# Reshaping a nanobody's loops against RelE

The target, the addiction module toxin RelE from a Planctomycetota bacterium: MRFIEAAPFSRKRPSLMTDDELQALLRHLAEHPQSGDAIPGTGGFRKIRWANSQRKKGKRSGSRTIYLFVSLVDTIHLLTIYDHEDKDDLTSAEKRELATIAKDLKALAKQKGKTP

The starting nanobody: DVQLVESGGGLVQPGGSLRLSCAASGRTDSDKIWGWFRQAPGKEREFVVAIMGSGGAYDAVSLEGRFTISRDNAKNTVYLQINSLRPEDTAVYYCASSPDYVLLSQLDPRDMHYWGQGTLVTVSS

Co-folded model of the target and the binder:
């Protein structure tokens, strides 16, 4: 299993989860890549709730990671992360952007599969 | 690496139009998004408009559709059309690109990997 972090994930993750919590998330996704909730209309993006040990640990709050599993190349793309309190749900426009990204990532995977 | 060079800046009158160009060279086929940002004197750099290489464009709502991005894949060039220019549009305009996918509606300058040197647009009253 390969993990690819997009810049927004890398930039925001340290304020939302520790390195140890990140490693636990990655181990979980390596074993259960489809455990996140599918986001309708996005071409396969999923949302997974994970621990947030920052100031919000004592509240019912957590981080949300938006990711895509591309099984053809055994790869998970970690697109972005946010605090539950900062964002309720993805807008229709955001879901359409994710669908475009998913289509492009799947097309890139098919090209790599053709050119081993 | 990607190298970006902006051109087309200059002095224009209010209500006028201007077209900026951003010529890209290097490993441009790995880049996924292209965008324009601007920085007025004493202000932070702000998002103007961006386009995904596979299609889809998004502009800042506060700019009221006056800024349009387009791409010429054959020339590896991205354009910014600026219409109905106002004095508050005076700024250095920067082209930027990234190999990472980002939601264009949430684009942050800190998520951009490559930057041009900028081109000055001055709107005189």
């Amino acid at each position: 299993m390969r993990f690819i972090e997009a810049a927004p994930f890398s930039r925001k993750r340290p304020s939302l989860m520790t390195d140890d919590e990140l490693q636990a998330l990655l181990r979980h996704l390596a074993e259960h890549p489809q455990s996140g909730d599918a986001i309708p209309g996005t071409g396969g993006f999923r949302k997974i709730r994970w621990a947030n040990s920052q100031r919000k640990k004592g509240k019912r709050s957590g981080s949300r990671t938006i990711y895509l599993f591309v099984s053809l190349v055994d790869t998970i793309h970690l697109l972005t992360i946010y605090d539950h309190e900062d964002k309720d749900d993805l807008t229709s426009a955001e879901k359409r952007e994710l669908a475009t990204i998913a289509k492009d990532l799947k097309a890139l995977a098919k090209q790599k599969g053709k050119t081993p | 690496d990607v190298q970006l060079v902006e051109s087309g800046g200059g002095l224009v009158q209010p209500g006028g139009s201007l077209r900026l160009s951003c010529a890209a060279s290097g490993r441009t086929d790995s880049d996924k998004i292209w965008g324009w940002f601007r920085q007025a004197p004493g202000k932070e750099r702000e998002f103007v408009v961006a386009i995904m290489g596979s299609g889809g464009a998004y502009d800042a709502v506060s700019l009221e559709g006056r800024f349009t991005i387009s791409r010429d894949n054959a020339k590896n060039t991205v354009y910014l059309q600026i219409n109905s220019l106002r004095p508050e549009d005076t700024a250095v305009y920067y082209c930027a690109s990234s190999p990472d996918y980002v939601l264009l509606s949430q684009l942050d300058p800190r998520d951009m990997h490559y930057w041009g040197q900028g081109t000055l647009v001055t709107v005189s009253s």

The site spanned two helical stretches of the target, one near the N-terminus carrying Ala7, Pro8 and Arg11, and one near the C-terminus running from Glu94 past Leu105. The binder approached mainly with CDR3. Its Tyr101 lay against target Ile101, Asp104 and Leu105 and hydrogen-bonded to the aspartate, while Met52 of CDR2 rested on target Thr100 and Ile101.

Numbering is sequential along each chain, without an antibody scheme, and every swap was in the binder. All structures and outcomes here were computed and may not reflect real binding.

## CDR3 and the N-terminal helix

Trial 1 swapped arginine 110 to tryptophan and aspartate 111 to tyrosine, for a large predicted loss in affinity against the starting design. Trp110 removed a positive charge beside target Arg11 but found no lasting contact. Tyr111 lay against target Pro8 and Arg11 without the aspartate's salt bridge, which may have outweighed any relief from repulsion.

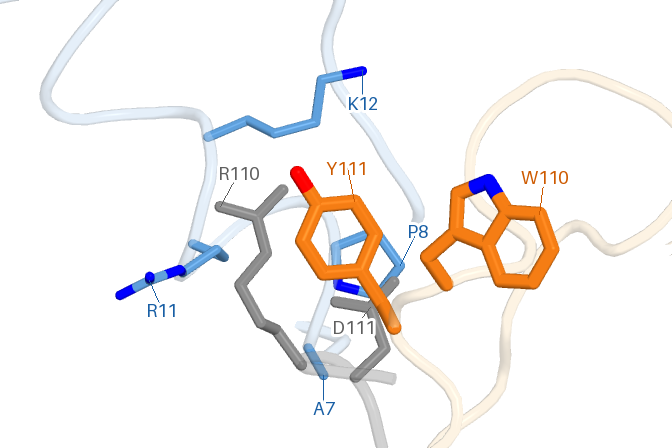
Aspartate 111 to tyrosine and arginine 110 to tryptophan near target Pro8 and Arg11, with old side chains gray, new ones orange and target residues blue. Here and below, any dashes link polar atoms that lie close in one sampled model; the text follows the consensus of the predictions, so the two can differ.

In trial 2, provided aspartate 100 went to serine and leucine 104 to proline, the binder's predicted hold tightened. Ser100 kept the hydrogen bond to target Ala7's backbone. Pro104, lacking an amide hydrogen, rested on target Glu97 where leucine had made a backbone hydrogen bond, and it may have stiffened CDR3. Binder Asp108 gained a salt bridge to target Arg11, and Leu103 reached target Leu79. Both swaps were carried forward in what became the current lead.

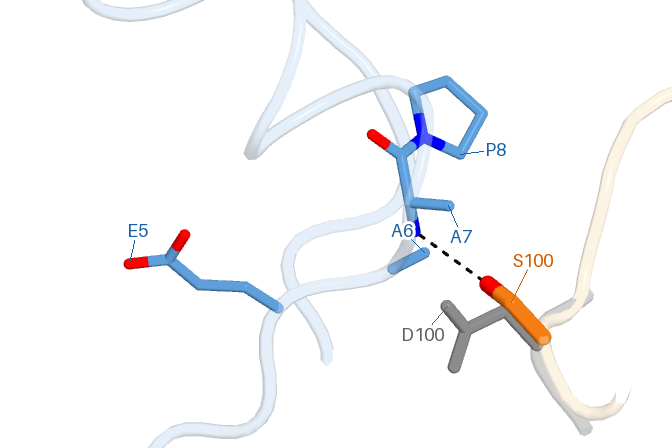
Aspartate 100 to serine beside target Ala6, Ala7 and Pro8.

For trial 3, aspartate 108 to leucine and arginine 110 to lysine, the computed outcome against the current lead was a large loss. Lys110 still lay against target Arg11, but Leu108 gave up the salt bridge and only grazed it. Binder Asp111 also slipped off target Ala7 and Pro8, suggesting that this end of the loop had loosened.

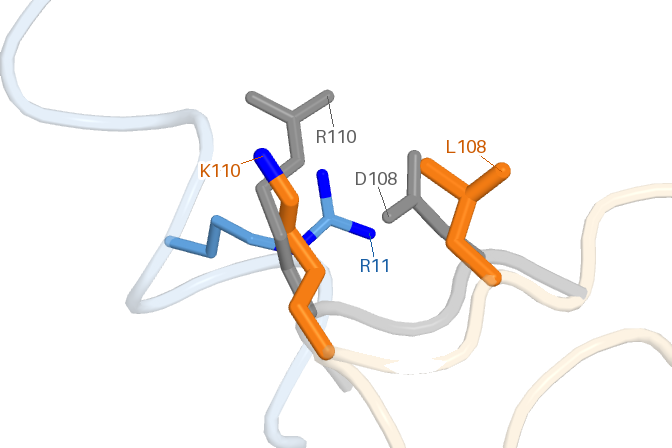
Arginine 110 to lysine and aspartate 108 to leucine around target Arg11.

## CDR2 and CDR3 across both helices

Once trial 4 swapped methionine 52 to serine, tyrosine 58 to lysine, serine 100 to leucine and glutamine 106 to tyrosine, the predicted grip was far looser than the current lead's. The variant could not be placed reliably, leaving the cause open. The old residues had touched target Thr100, Ile101, Glu97, Ala7 and Glu94, so both helices were at stake.

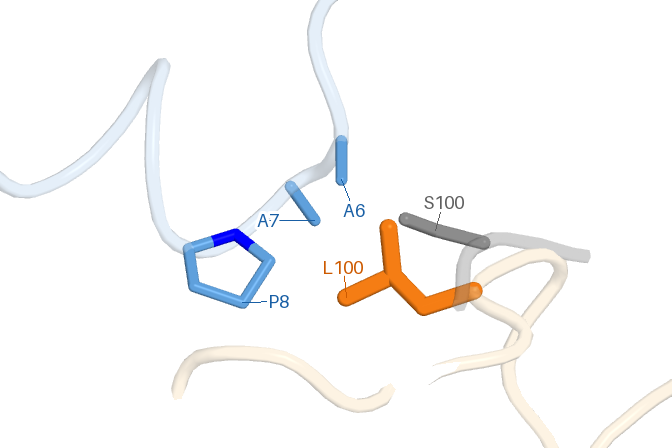
Serine 100 to leucine, laid onto the earlier design's pose, near target Ala6, Ala7 and Pro8.

With trial 5's glycine 53 to phenylalanine, tyrosine 58 to lysine, glutamine 106 to aspartate and aspartate 108 to histidine, the binder was predicted to bind more tightly. Phe53 covered target Thr100, Ile101 and Asp104, where glycine had offered no side chain. Asp106 left the glutamine's partner, target Glu94, to form a salt bridge with Lys12, hydrogen-bond to Thr80, make a backbone hydrogen bond with Arg11 and touch Pro8.

Lys58 lost the tyrosine's contact with target Glu97, and His108 stayed against Arg11 without a salt bridge. Elsewhere, binder Lys32 paired with target Asp104, and Ser54 hydrogen-bonded to target Thr100. The ring and the new charge pairs plausibly repaid the losses, though no swap was tested alone. All four entered the current lead.

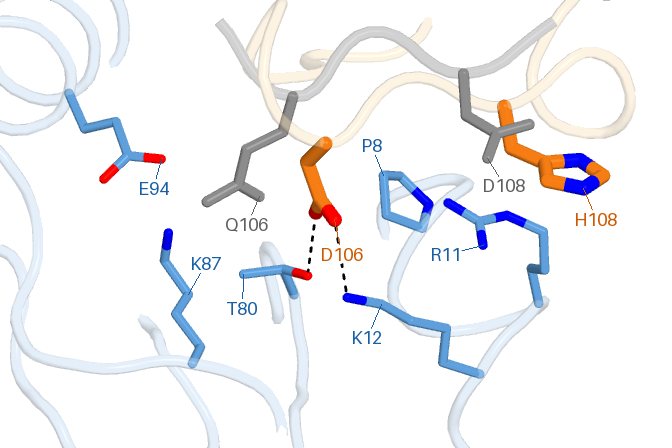
Glutamine 106 to aspartate and aspartate 108 to histidine among target Pro8, Arg11, Lys12, Thr80 and Glu94.

Trial 6 modified the binder through methionine 52 to asparagine, serine 54 to alanine, valine 102 to methionine and arginine 110 to leucine, and its predicted affinity fell. Met102 and Leu110 preserved the contacts with target Pro8 and Arg11. Asn52 hydrogen-bonded to target Glu97 but left Ile101, and Ala54 had no hydroxyl for target Thr100, so the cost may have arisen in CDR2.

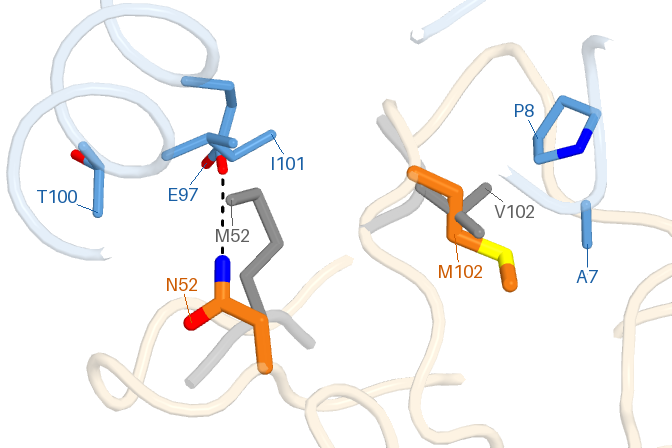
Methionine 52 to asparagine and valine 102 to methionine near target Pro8, Glu97 and Ile101.

Trial 7 combined phenylalanine 53 to threonine, leucine 103 to phenylalanine, aspartate 106 to glutamate and aspartate 111 to glutamate, for a large computed loss in affinity. No dependable pose emerged. The glutamates preserved charge but lengthened the side chains that had paired with target Lys12 and Arg11. The other swaps may equally have disturbed the fit on the C-terminal helix.

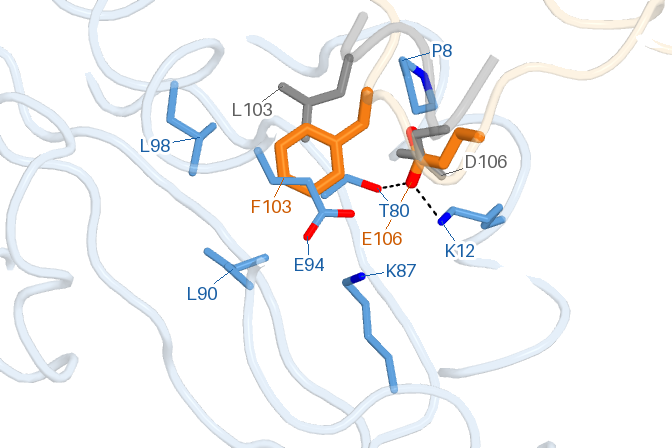
Leucine 103 to phenylalanine and aspartate 106 to glutamate near target Lys12, Thr80, Glu94 and Leu98.

In trial 8, given serine 100 to glycine, leucine 103 to tyrosine, leucine 107 to phenylalanine and aspartate 111 to alanine, the modelled hold loosened sharply. The binder's position was uncertain. Alanine could not sustain the salt bridge to target Arg11, and tyrosine may have been too bulky where leucine had fitted against target Glu97 and Leu98.

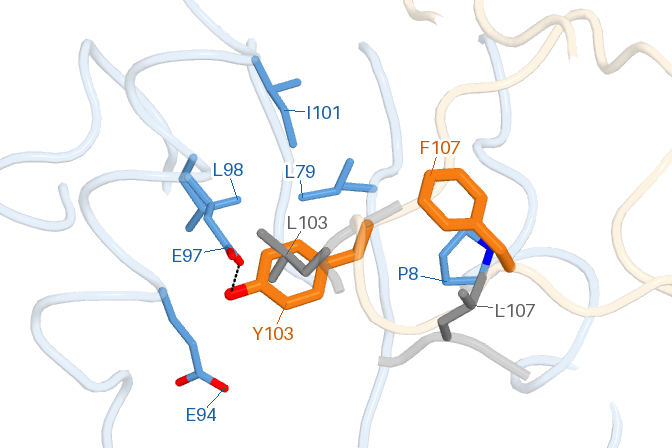
Leucine 103 to tyrosine and leucine 107 to phenylalanine near target Pro8, Leu79, Glu97 and Leu98.

The predicted outcome of trial 9, methionine 52 to histidine and aspartate 111 to leucine, was a large loss relative to the current lead. No trustworthy arrangement was found. A polar ring replaced the flexible chain lying on target Glu97 and Ile101, and target Arg11 lost its acidic partner. Either could have been responsible.

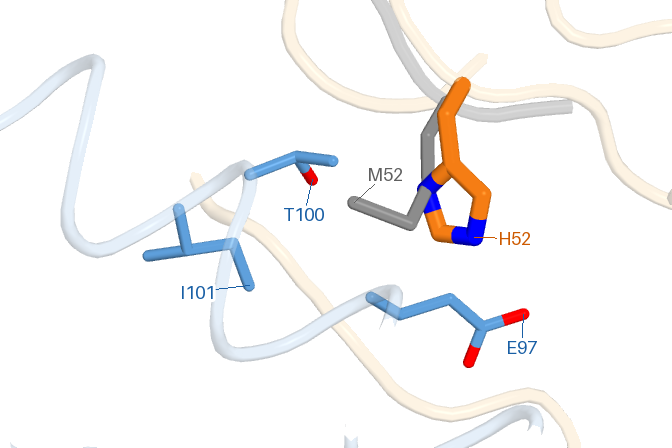
Methionine 52 to histidine, laid onto the earlier design's pose, beside target Glu97, Thr100 and Ile101.

## The loops along the C-terminal helix

After trial 10 swapped isoleucine 33 to valine and glycine 56 to serine, the expected grip was looser than the current lead's. Neither position had held the target steadily, and Ser56 only brushed target Glu97. Binder Phe53 and Ser54 gained hydrogen bonds to that glutamate, but Lys32, Met52 and Ser54 lost their respective links to target Asp104, Ile101 and Thr100. Swaps outside the contact surface had apparently shifted their neighbours.

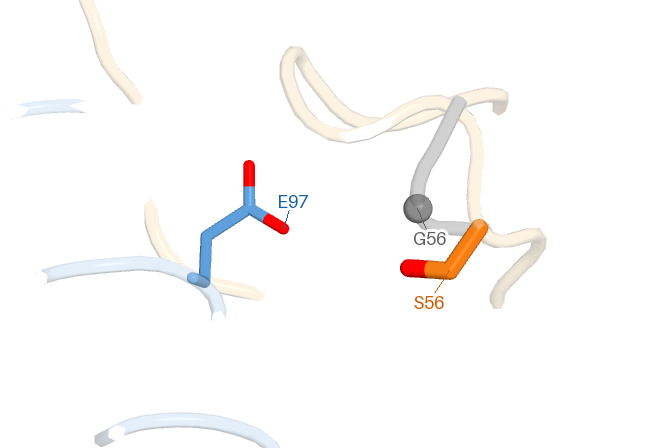
Glycine 56 to serine near target Glu97.

With phenylalanine 53 to tyrosine, proline 104 to histidine, aspartate 106 to tyrosine and arginine 110 to tyrosine, trial 11's binder appeared in the prediction to bind far less tightly. Its placement was unresolved. Possible costs included losing the charge facing target Lys12 and the proline's restraint beside target Glu97.

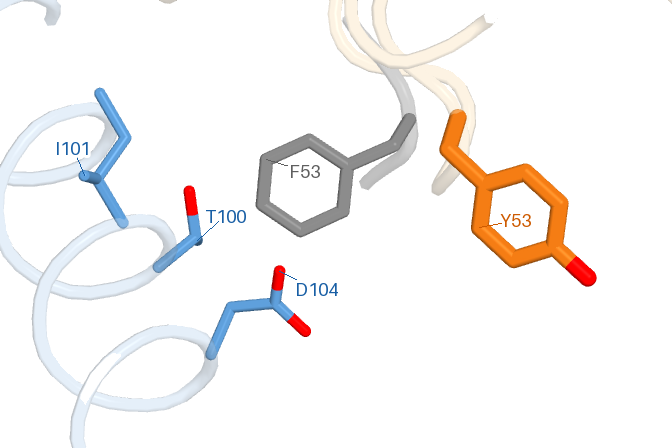
Phenylalanine 53 to tyrosine, laid onto the earlier design's pose, against target Thr100, Ile101 and Asp104.

Trial 12 altered the binder through serine 100 to arginine and aspartate 111 to asparagine, and computed affinity fell steeply. The model settled on no clear complex. Asparagine kept roughly the aspartate's shape but not its charge for target Arg11, while arginine brought bulk and positive charge to where serine had bonded to target Ala7. Both plausibly suited this basic patch poorly.

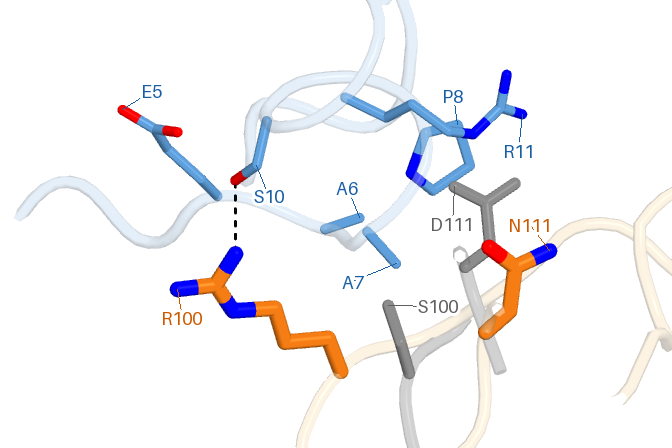
Serine 100 to arginine and aspartate 111 to asparagine near target Ala7, Pro8 and Arg11.

Trial 13 paired phenylalanine 53 to asparagine with tyrosine 101 to lysine, for a large predicted loss in affinity. Both rings that had covered target Ile101 and Asp104 were gone, and no convincing pose remained. Lysine could in principle pair with that aspartate, but was probably poor cover for target Ile101 and Leu105.

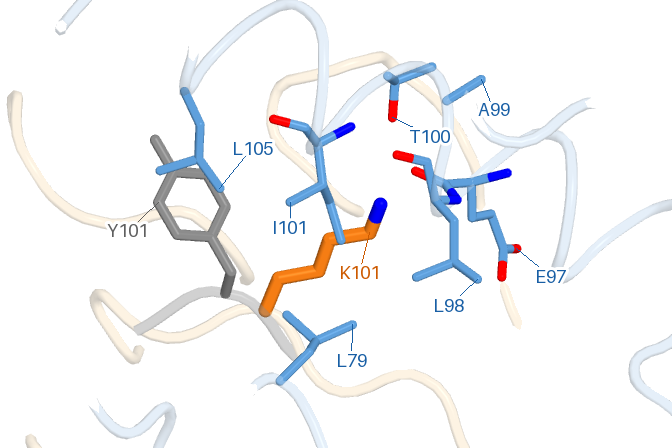
Tyrosine 101 to lysine, laid onto the earlier design's pose, near target Leu98, Ile101 and Leu105.

## CDR3 and its neighbours across the site

In trial 14, when valine 102 went to leucine, proline 104 to valine, arginine 110 to leucine and aspartate 111 to glutamate, the predicted hold loosened greatly. Leu102 still touched target Pro8, and Val104 restored a backbone hydrogen bond to target Glu97. Glu111 kept the salt bridge to target Arg11 but left Ala7 and Pro8, while Leu110 lost contact. Binder Phe53 also left target Ile101, and Ser54 lost its bond to Thr100. Preserving charge was apparently not enough.

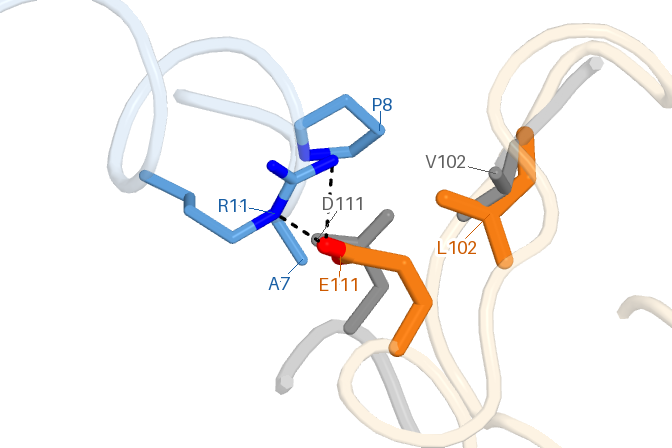
Aspartate 111 to glutamate and valine 102 to leucine beside target Ala7, Pro8 and Arg11.

For trial 15, phenylalanine 53 to histidine and aspartate 106 to isoleucine, the modelled outcome against the current lead was a loss. His53 no longer held the C-terminal helix, and binder Lys32 and Ser54 lost their bonds to it. Ile106 merely rested on target Thr80, without the aspartate's polar network. Some earlier contacts returned, including binder Leu103 on target Leu79, but seemingly could not compensate.

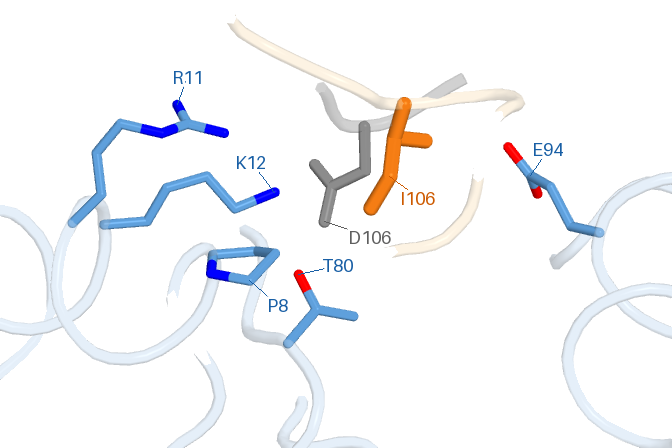
Aspartate 106 to isoleucine among target Pro8, Arg11, Lys12 and Thr80.

Once trial 16 swapped phenylalanine 53 to leucine, tyrosine 101 to arginine, aspartate 106 to tryptophan and histidine 108 to tyrosine, the predicted grip was much looser than the current lead's. The pose was too uncertain to read contacts from. Removing both rings over target Ile101 and the charge facing target Lys12 may have undermined both sides of the site.

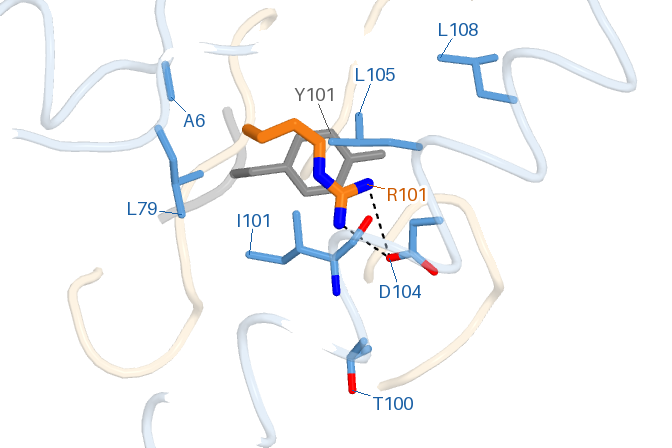
Tyrosine 101 to arginine near target Ile101, Asp104, Leu105 and Leu108.

With serine 105 to methionine and leucine 107 to tryptophan, trial 17's binder was computed to bind far less tightly. Met105 traded the serine's hydrogen bond to target Glu94 for contact with Lys87, and Trp107 lacked even the leucine's glancing touch on target Arg11. Binder Met52 and Ser54 lost contacts too, suggesting that the added bulk displaced the binder.

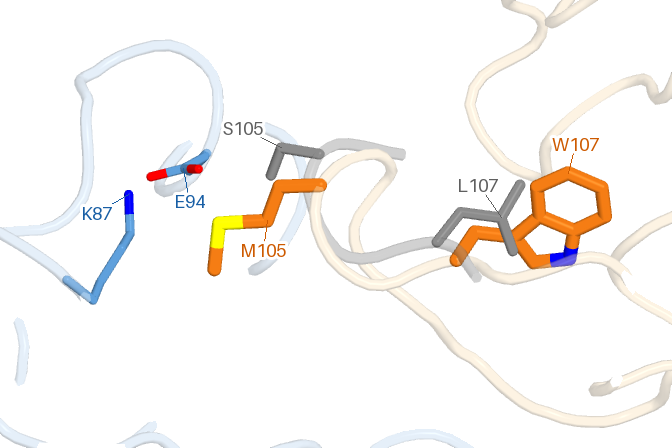
Serine 105 to methionine and leucine 107 to tryptophan near target Lys87 and Glu94.

## The whole interface

The best design came from trial 5 and retained the swaps of trial 2. It had a confidently modelled interface and was predicted to bind far better than the start.

Its sequence: DVQLVESGGGLVQPGGSLRLSCAASGRTDSDKIWGWFRQAPGKEREFVVAIMFSGGAKDAVSLEGRFTISRDNAKNTVYLQINSLRPEDTAVYYCASSPSYVLPSDLHPRDMHYWGQGTLVTVSS

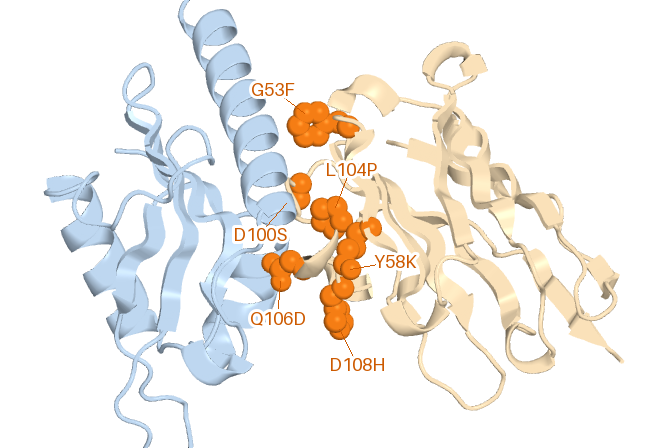
The final complex, with the target pale blue, the binder pale orange and side chains that differ from the start as orange spheres.

Because swaps always came in groups, preferences at single positions remain inferences. On the C-terminal helix, the predictions favored aromatic cover around target Ile101 from binder Phe53 and Tyr101, flanked by nonpolar Met52 and Leu103. Polar partners lined that patch, with binder Lys32 and Tyr101 meeting target Asp104, Ser54 meeting Thr100, and Ser105 meeting Glu94.

At the N-terminal helix, they favored short acidic side chains, binder Asp106 for target Lys12 and Thr80 and Asp111 for target Arg11. Compact residues suited the positions between the helices, with binder Ser100 at target Ala7, Val102 on Pro8 and Pro104 against Glu97.

The predictions argued against neutralizing or lengthening either aspartate, replacing the rings with polar or charged side chains, adding bulk to the middle of CDR3, and assuming that residues outside the contact surface can be changed freely.